Researcher: The target is 2-oxo-4-hydroxy-4-carboxy-5-ureidoimidazoline decarboxylase, and the binder is a nanobody.

Target sequence: MADHTLDDLNEADEETFVDALGDVYETSPWVAERVVADRPFDSVEDLHEHMAGAVRDASAEHKLALLRAHPDLGEQTEMTDASEREQASAGLDELSPEQYETFQRLNETYRDRFGFPFIMAVKGASPDEIQAAMEERIDNSEATEFQTALDQVHEIARLRLEERFGE

Starting nanobody: QVQLVESGGGLVQAGGSLRLSCAASGRNFGKLLIGWFRQAPGKEREFVAVVRLFEDTTDYAHSVKGRFTISRDNAKNTVYLQMNSLKPEDTAVYYCAVSNSDDLERGWDYWGQGTQVTVSS

A model of the two together, with the target as the first chain:
Amino acid sequence: MADHTLDDLNEADEETFVDALGDVYETSPWVAERVVADRPFDSVEDLHEHMAGAVRDASAEHKLALLRAHPDLGEQTEMTDASEREQASAGLDELSPEQYETFQRLNETYRDRFGFPFIMAVKGASPDEIQAAMEERIDNSEATEFQTALDQVHEIARLRLEERFGE
Amino acid sequence: QVQLVESGGGLVQAGGSLRLSCAASGRNFGKLLIGWFRQAPGKEREFVAVVRLFEDTTDYAHSVKGRFTISRDNAKNTVYLQMNSLKPEDTAVYYCAVSNSDDLERGWDYWGQGTQVTVSS
Repeated sequence: MADHTLDDLNEADEETFVDALGDVYETSPWVAERVVADRPFDSVEDLHEHMAGAVRDASAEHKLALLRAHPDLGEQTEMTDASEREQASAGLDELSPEQYETFQRLNETYRDRFGFPFIMAVKGASPDEIQAAMEERIDNSEATEFQTALDQVHEIARLRLEERFGE
Repeated sequence: QVQLVESGGGLVQAGGSLRLSCAASGRNFGKLLIGWFRQAPGKEREFVAVVRLFEDTTDYAHSVKGRFTISRDNAKNTVYLQMNSLKPEDTAVYYCAVSNSDDLERGWDYWGQGTQVTVSS
């Protein structure tokens, strides 16, 4: 699965394609299912553009379900291996007790406001930068934050594809 | 649970205006629509207006288009129905409602208690 090249996936049967790429968007294999017919993809960027397009064209219910599938940042919750590595890269697995409590409060406030978890592509960020982003974005309108969260989902997916295919 | 409280109803002469408010409280369960319905005595509840919260778009029943405007205040978690050029036919109990579906044809999940609007000639 993780060892397939893009060329391999362009030639694979549909089940193999979906199994390989179905987790690029958090627990949302329907995204891979919607783009399998668009093969062949010319590049990883082309693949990502088609996957992001499928999400953009989806119903609000599908988009909301995608957002709600993500784990909270900085909490000890069960998550995929990809999500765990991403949070560890930002130091979220090594929070002080005070930082942990702050993230718990911010996550709760954010979920109560918007109905989905706070989502951010955290590669290259510090816990302080992530906290500042949470504090700023809690004040967005519901429509603005819905779109902002989707933009972050697309960036997470882009980074996962780059990691898988060597950038 | 979402709780919805309507206010602003009352008695008004034909041609007059009223503004209804719907204050929402409680945990956000992924609401996608918030809107207004009305029910006149002996009639079925009918759709009036809706805001699609994440698209920030609105829609109206044909009978109120051009006279009613739905709007919202995100800071107060409140939705309004501005009703202008009121007619006796607009007399009804007005209900605020929330849906977790973006399909207007589905049943709505949470309803307020309603506020009476009476339009006299």

Where is the site?

Modeller: It spans helices and adjoining loops around the target's Ala60, Arg113 and Glu142. Numbering runs sequentially along each chain, without an antibody scheme. All structures and binding outcomes here are computed, not measured.

Researcher: We start with the nanobody's phenylalanine 54 to tryptophan. This CDR2 ring rests against target Leu64, Glu142 and Phe146. Where does the design stand against the parent sequence, our best so far?

Modeller: Behind it in predicted binding, so the parent stays. No reliable placement emerges, leaving the cause unclear.

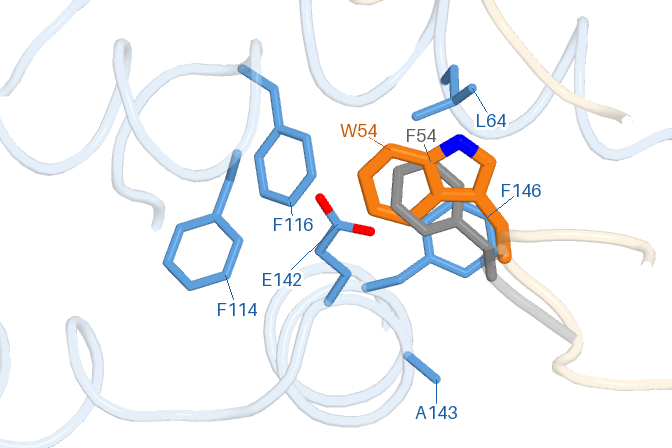
Phenylalanine 54 to tryptophan near target Leu64, Glu142 and Phe146, with the old side chain gray, the new orange and target residues blue. The close-ups each come from a single predicted structure, whose polar contacts are dashed; the text follows the consensus of the predictions, so the two can differ.

Researcher: CDR3's Asp102 touches target Ala60, hydrogen-bonds to its backbone and sits near the like-charged Glu61. Does aspartate 102 to asparagine preserve, improve or reduce binding?

Modeller: Predicted binding is reduced, without a dependable pose. The carboxylate's hydrogen bond may be worth more than the repulsion costs.

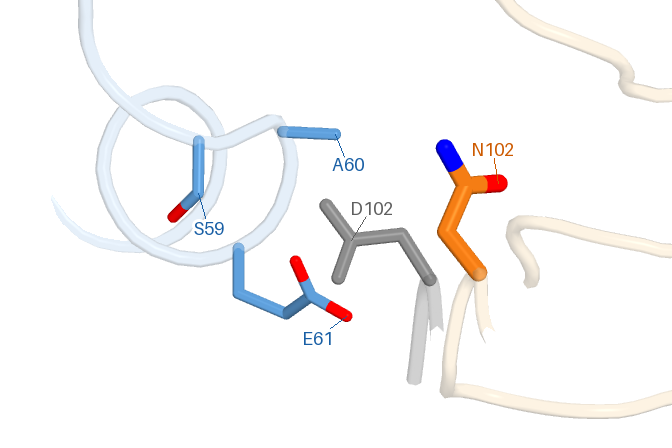
Aspartate 102 to asparagine beside target Ser59, Ala60 and Glu61.

Researcher: Asn100, also in CDR3, only grazes target Glu61. Is asparagine 100 to threonine neutral?

Modeller: No, it's predicted to be beneficial and joins the parent sequence. Threonine also just grazes Glu61, so contacts don't explain the gain.

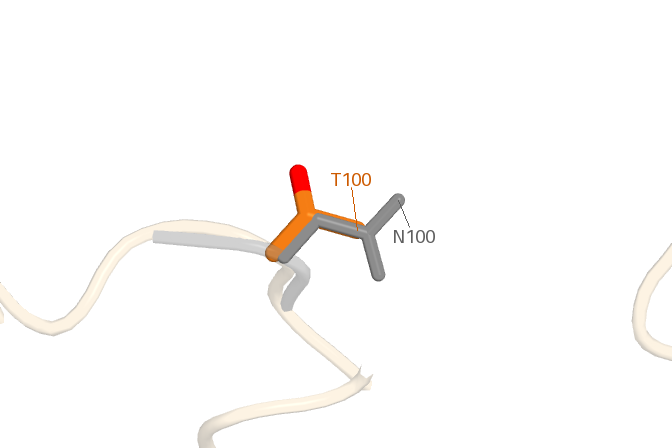
Asparagine 100 to threonine, with no target residue close enough to draw.

Researcher: CDR1's Leu32 lies against target Ala60, Glu61 and Leu64. Would leucine 32 to lysine bind more weakly or more strongly?

Modeller: Much more weakly, the prediction says, with no trustworthy pose. Despite the nearby glutamate, this spot probably needs a hydrophobic side chain, since burying a charge is costly.

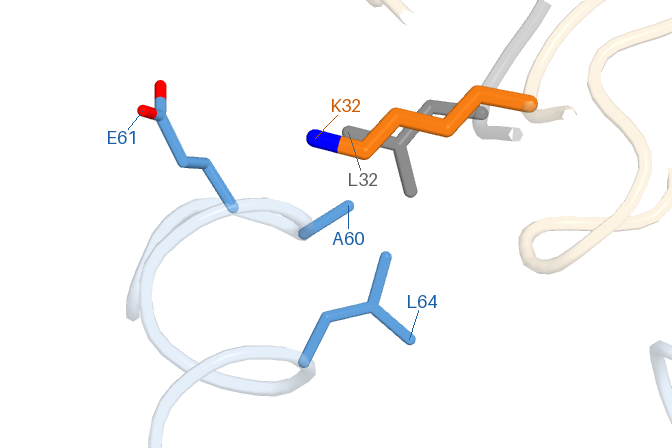
Leucine 32 to lysine beside target Ala60, Glu61 and Leu64.

Researcher: CDR2's Glu55 brushes target Ala60. Is glutamate 55 to leucine a gain or a loss?

Modeller: A predicted loss. Leucine finds no lasting contact, and the nanobody's Asn28 stops leaning on target Phe114. A greasy side chain apparently has nothing to cover here.

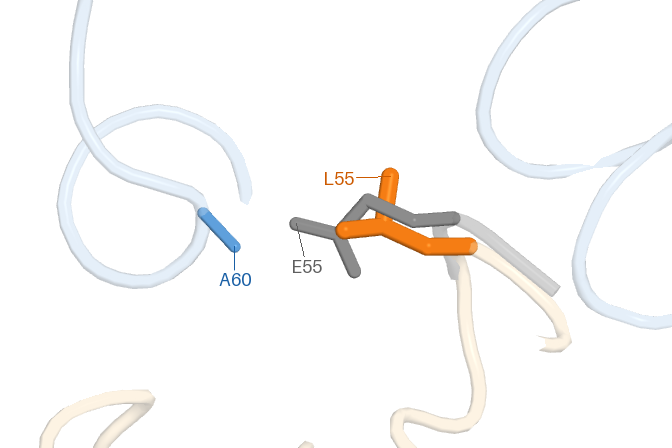
Glutamate 55 to leucine near target Ala60.

Researcher: In the current parent, Phe54 meets target Leu64, Phe116, Glu142 and Phe146. Where does phenylalanine 54 to isoleucine stand?

Modeller: Behind, as modelled. Isoleucine reaches only Phe146, although the nanobody's Arg27 and Asn28 gain packing against target Asp112 and Arg113. A smaller, branched side chain may substitute poorly for a flat ring.

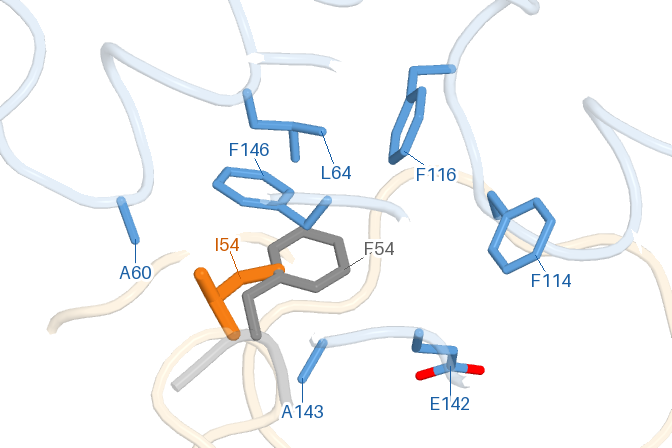
Phenylalanine 54 to isoleucine near target Leu64, Phe116, Glu142 and Phe146.

Researcher: CDR1's Asn28 hydrogen-bonds to the target backbone at Asp112, Arg113 and Phe114, and nestles against Phe114 and Gly115. What happens to binding with asparagine 28 to serine?

Modeller: It's sharply reduced in the prediction, and the pose is uncertain. Serine's short hydroxyl probably cannot bridge backbone groups as the amide does.

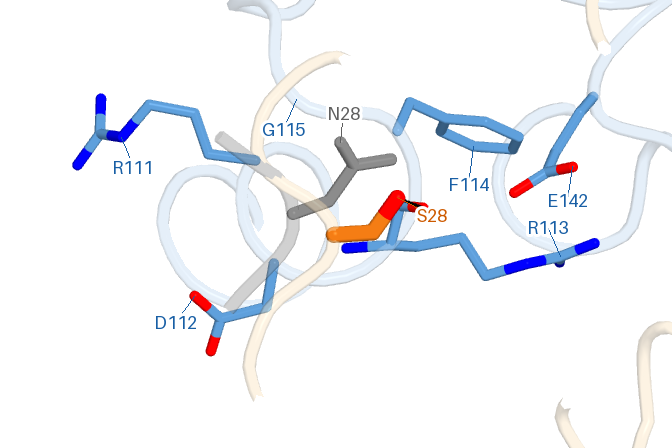
Asparagine 28 to serine beside target Asp112, Arg113, Phe114 and Gly115.

Researcher: CDR1's Gly30 skims target Leu64 and Arg68. Is glycine 30 to glutamine neutral?

Modeller: No, it's predicted to be very detrimental, with no convincing placement. There may be no room for a side chain, or the loop may need glycine's backbone freedom.

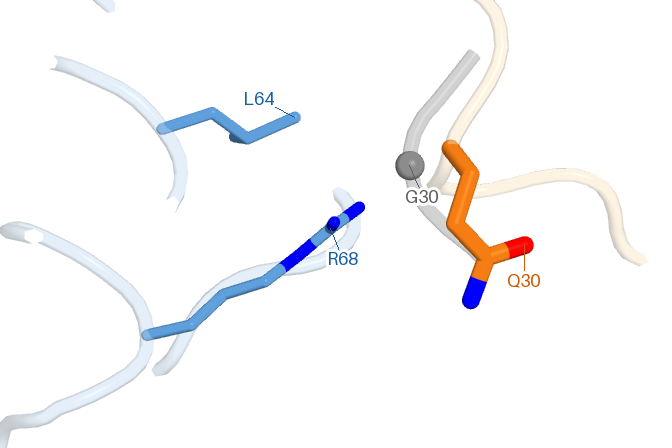
Glycine 30 to glutamine near target Leu64 and Arg68.

Researcher: Take phenylalanine 54 to tryptophan on the parent carrying Thr100, where the ring contacts target Leu64, Phe116, Glu142 and Phe146. Weaker or stronger?

Modeller: Much stronger in the prediction, and this becomes the parent sequence. Tryptophan lies against Ala60 and Phe146, while the nanobody's Asn28 loses its packing with target Phe114. The broad indole plausibly suits that nonpolar surface. This same mutation fares worse alongside Asn100, a dependence the contacts don't explain.

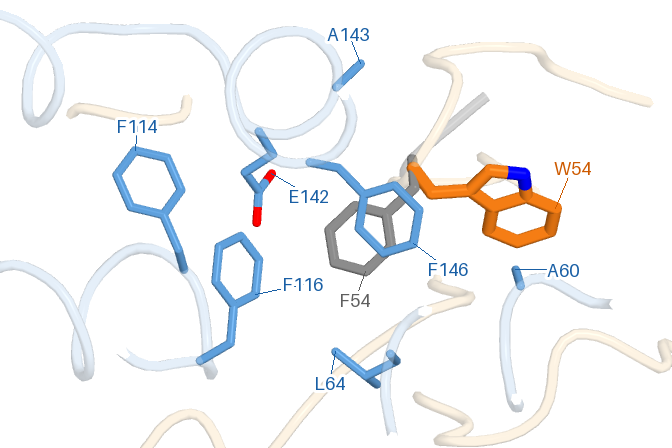
Phenylalanine 54 to tryptophan near target Ala60, Leu64, Phe116 and Phe146.

Researcher: With Trp54 against target Ala60 and Phe146, is tryptophan 54 to tyrosine a gain or a loss?

Modeller: Seemingly a loss in predicted binding. Tyrosine contacts Leu64, Phe116, Glu142 and Phe146 and hydrogen-bonds to Phe114's backbone. CDR1 gains contacts too, but neither Tyr54 nor the nanobody's Asp102 lies against Ala60. Covering Ala60 may matter more than touching many residues.

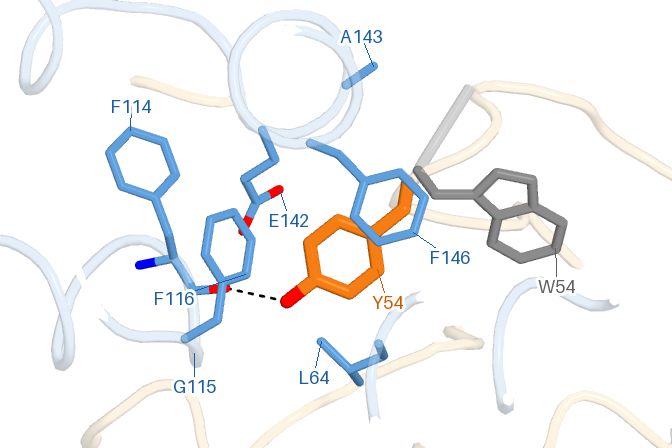
Tryptophan 54 to tyrosine near target Leu64, Phe114, Phe116 and Phe146.

Researcher: CDR2's Leu53 makes glancing contact with target Glu142 and Ala143. Where does leucine 53 to phenylalanine stand?

Modeller: Far behind in predicted binding. The ring presses against Glu142 and the pose shifts. The nanobody's Trp54 gains hydrophobic neighbours, but its Asn28 loses target Arg113 and Gly115, and its Leu32 loses target Leu64. The bulk seems to lever CDR1 away.

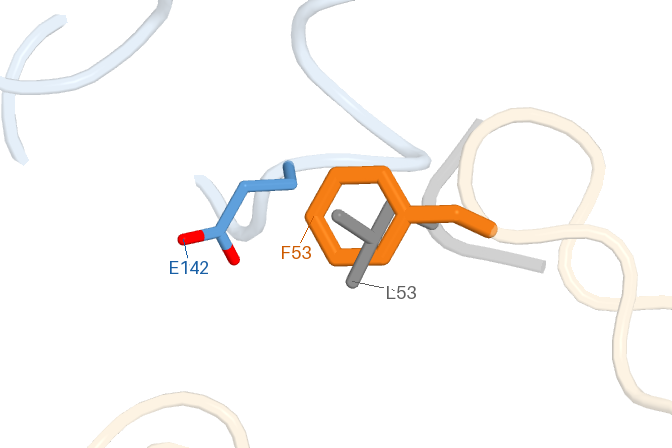
Leucine 53 to phenylalanine beside target Glu142.

Researcher: CDR3's Ser101 lightly touches target Glu61. Is binding preserved, improved or reduced by serine 101 to valine?

Modeller: Reduced, as computed. Valine hardly meets Glu61 either, and the nanobody's Asp102 trades its hydrogen bond to target Ala60 for one to Glu61. Branching may nudge the loop unfavourably.

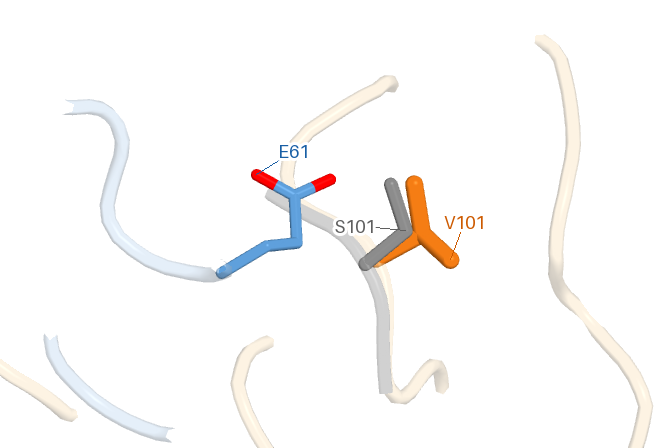
Serine 101 to valine near target Glu61.

Researcher: Gly30 now skims target Leu64, Arg68 and Gly115. Is glycine 30 to serine neutral?

Modeller: No, the predicted harm is large. Serine holds no steady contact and the pose moves. The nanobody's Phe29 settles against target Phe114 and Gly115, while its Asn28 loses Arg113 and Gly115, and its Leu32 loses Ala60. Even a small side chain seems to disturb this loop.

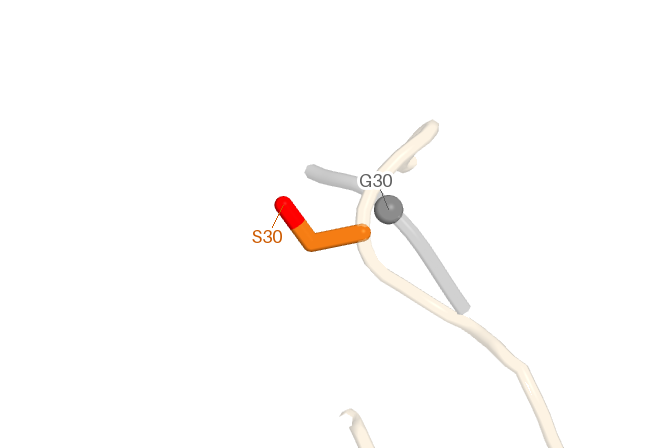
Glycine 30 to serine, with the old binder laid onto the new pose and no target residue close enough to draw.

Researcher: From that same lightly touching glycine, would glycine 30 to isoleucine bind more weakly or more strongly?

Modeller: Far more weakly, the prediction suggests, without a credible pose. Polar and hydrophobic replacements both suffer, which points to space or backbone shape.

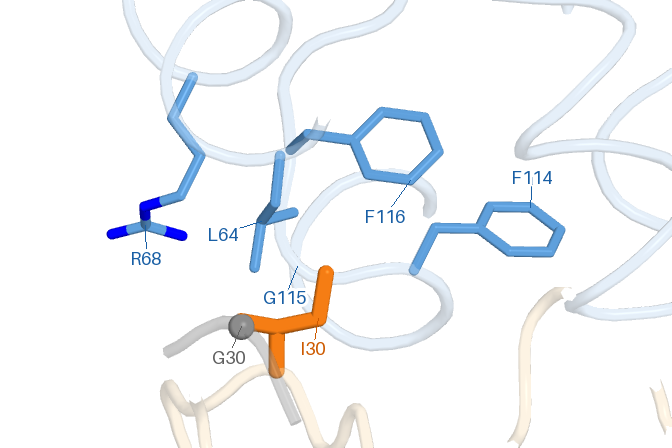
Glycine 30 to isoleucine, laid onto the earlier design's pose near target Leu64, Arg68 and Gly115.

Researcher: CDR1's Lys31 pairs with target Glu142 in the starting design but has no lasting contact in this parent. Is lysine 31 to arginine a gain or a loss?

Modeller: A predicted gain, carried into the parent sequence. Arginine forms a salt bridge with Glu142, and the nanobody's Asn28 adds hydrogen bonds to the target backbone at Asp112 and Phe114. The longer reach and forked guanidinium probably hold the carboxylate better, steadying CDR1.

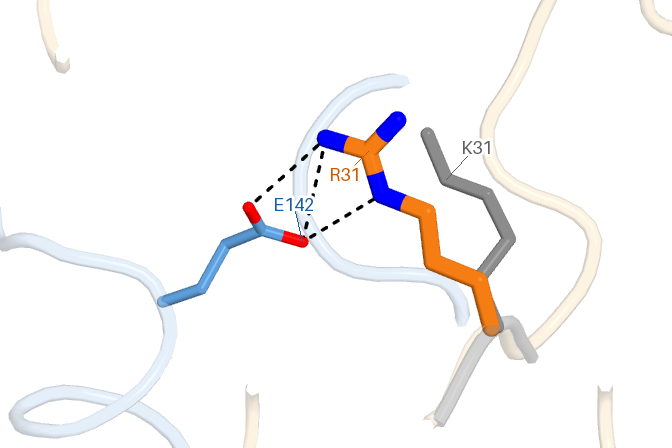
Lysine 31 to arginine beside target Glu142.

Researcher: CDR2's Asp56 grazes target Ala143. Where does aspartate 56 to lysine stand?

Modeller: Far behind in predicted binding. Lysine leans on Ala143, and the nanobody's Phe29 gains a hydrogen bond to target Arg68, but its Leu53 loses a backbone hydrogen bond with Ala143. The longer, oppositely charged side chain may displace CDR2.

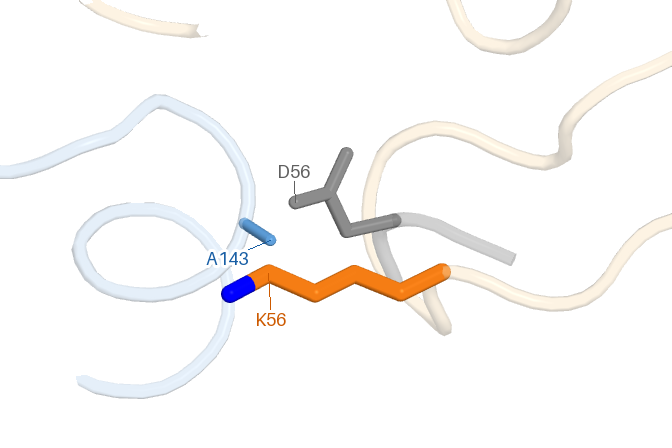
Aspartate 56 to lysine beside target Ala143.

Researcher: Which design is best overall?

Modeller: The one combining asparagine 100 to threonine, phenylalanine 54 to tryptophan and lysine 31 to arginine. Its predicted binding far exceeds the starting design's, with a confidently modelled interface.

Final nanobody: QVQLVESGGGLVQAGGSLRLSCAASGRNFGRLLIGWFRQAPGKEREFVAVVRLWEDTTDYAHSVKGRFTISRDNAKNTVYLQMNSLKPEDTAVYYCAVSTSDDLERGWDYWGQGTQVTVSS

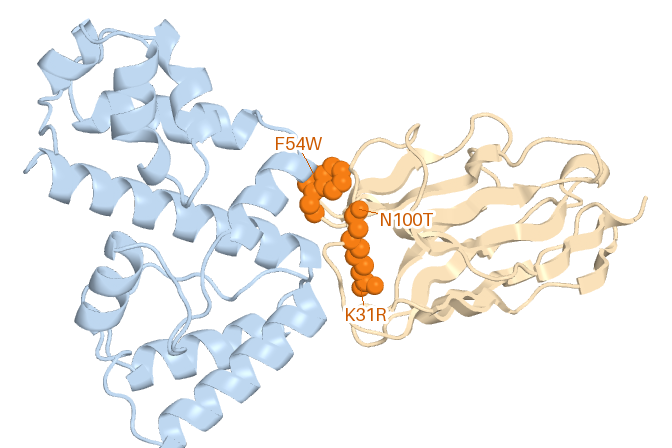
The final complex, with the target pale blue, the binder pale orange and side chains differing from the start as orange spheres.

Researcher: What does this target want from a binder?

Modeller: The predictions favor an amide at nanobody position 28, bonding to the target backbone around Arg113, and glycine at 30. They favor hydrophobic cover from Leu32 over target Ala60 and Leu64, and from Trp54 over Ala60 and Phe146, the latter only with Thr100 present. Asp102 supplies hydrogen bonds to the backbone of target Ala60 and Glu61.

The target's acidic residues pair with arginines: Glu142 with Arg31 and framework Arg72, Asp112 with Arg27, and Glu61 with Arg106. Of these, only position 31 is tested by mutation.

The predictions discourage any side chain at nanobody position 30, shortening 28, neutralising 102, lysine at 32 or 56, an aromatic ring at 53, and greasy replacements at 55 or 101. Extra contacts seem of little use when they disturb the existing anchors.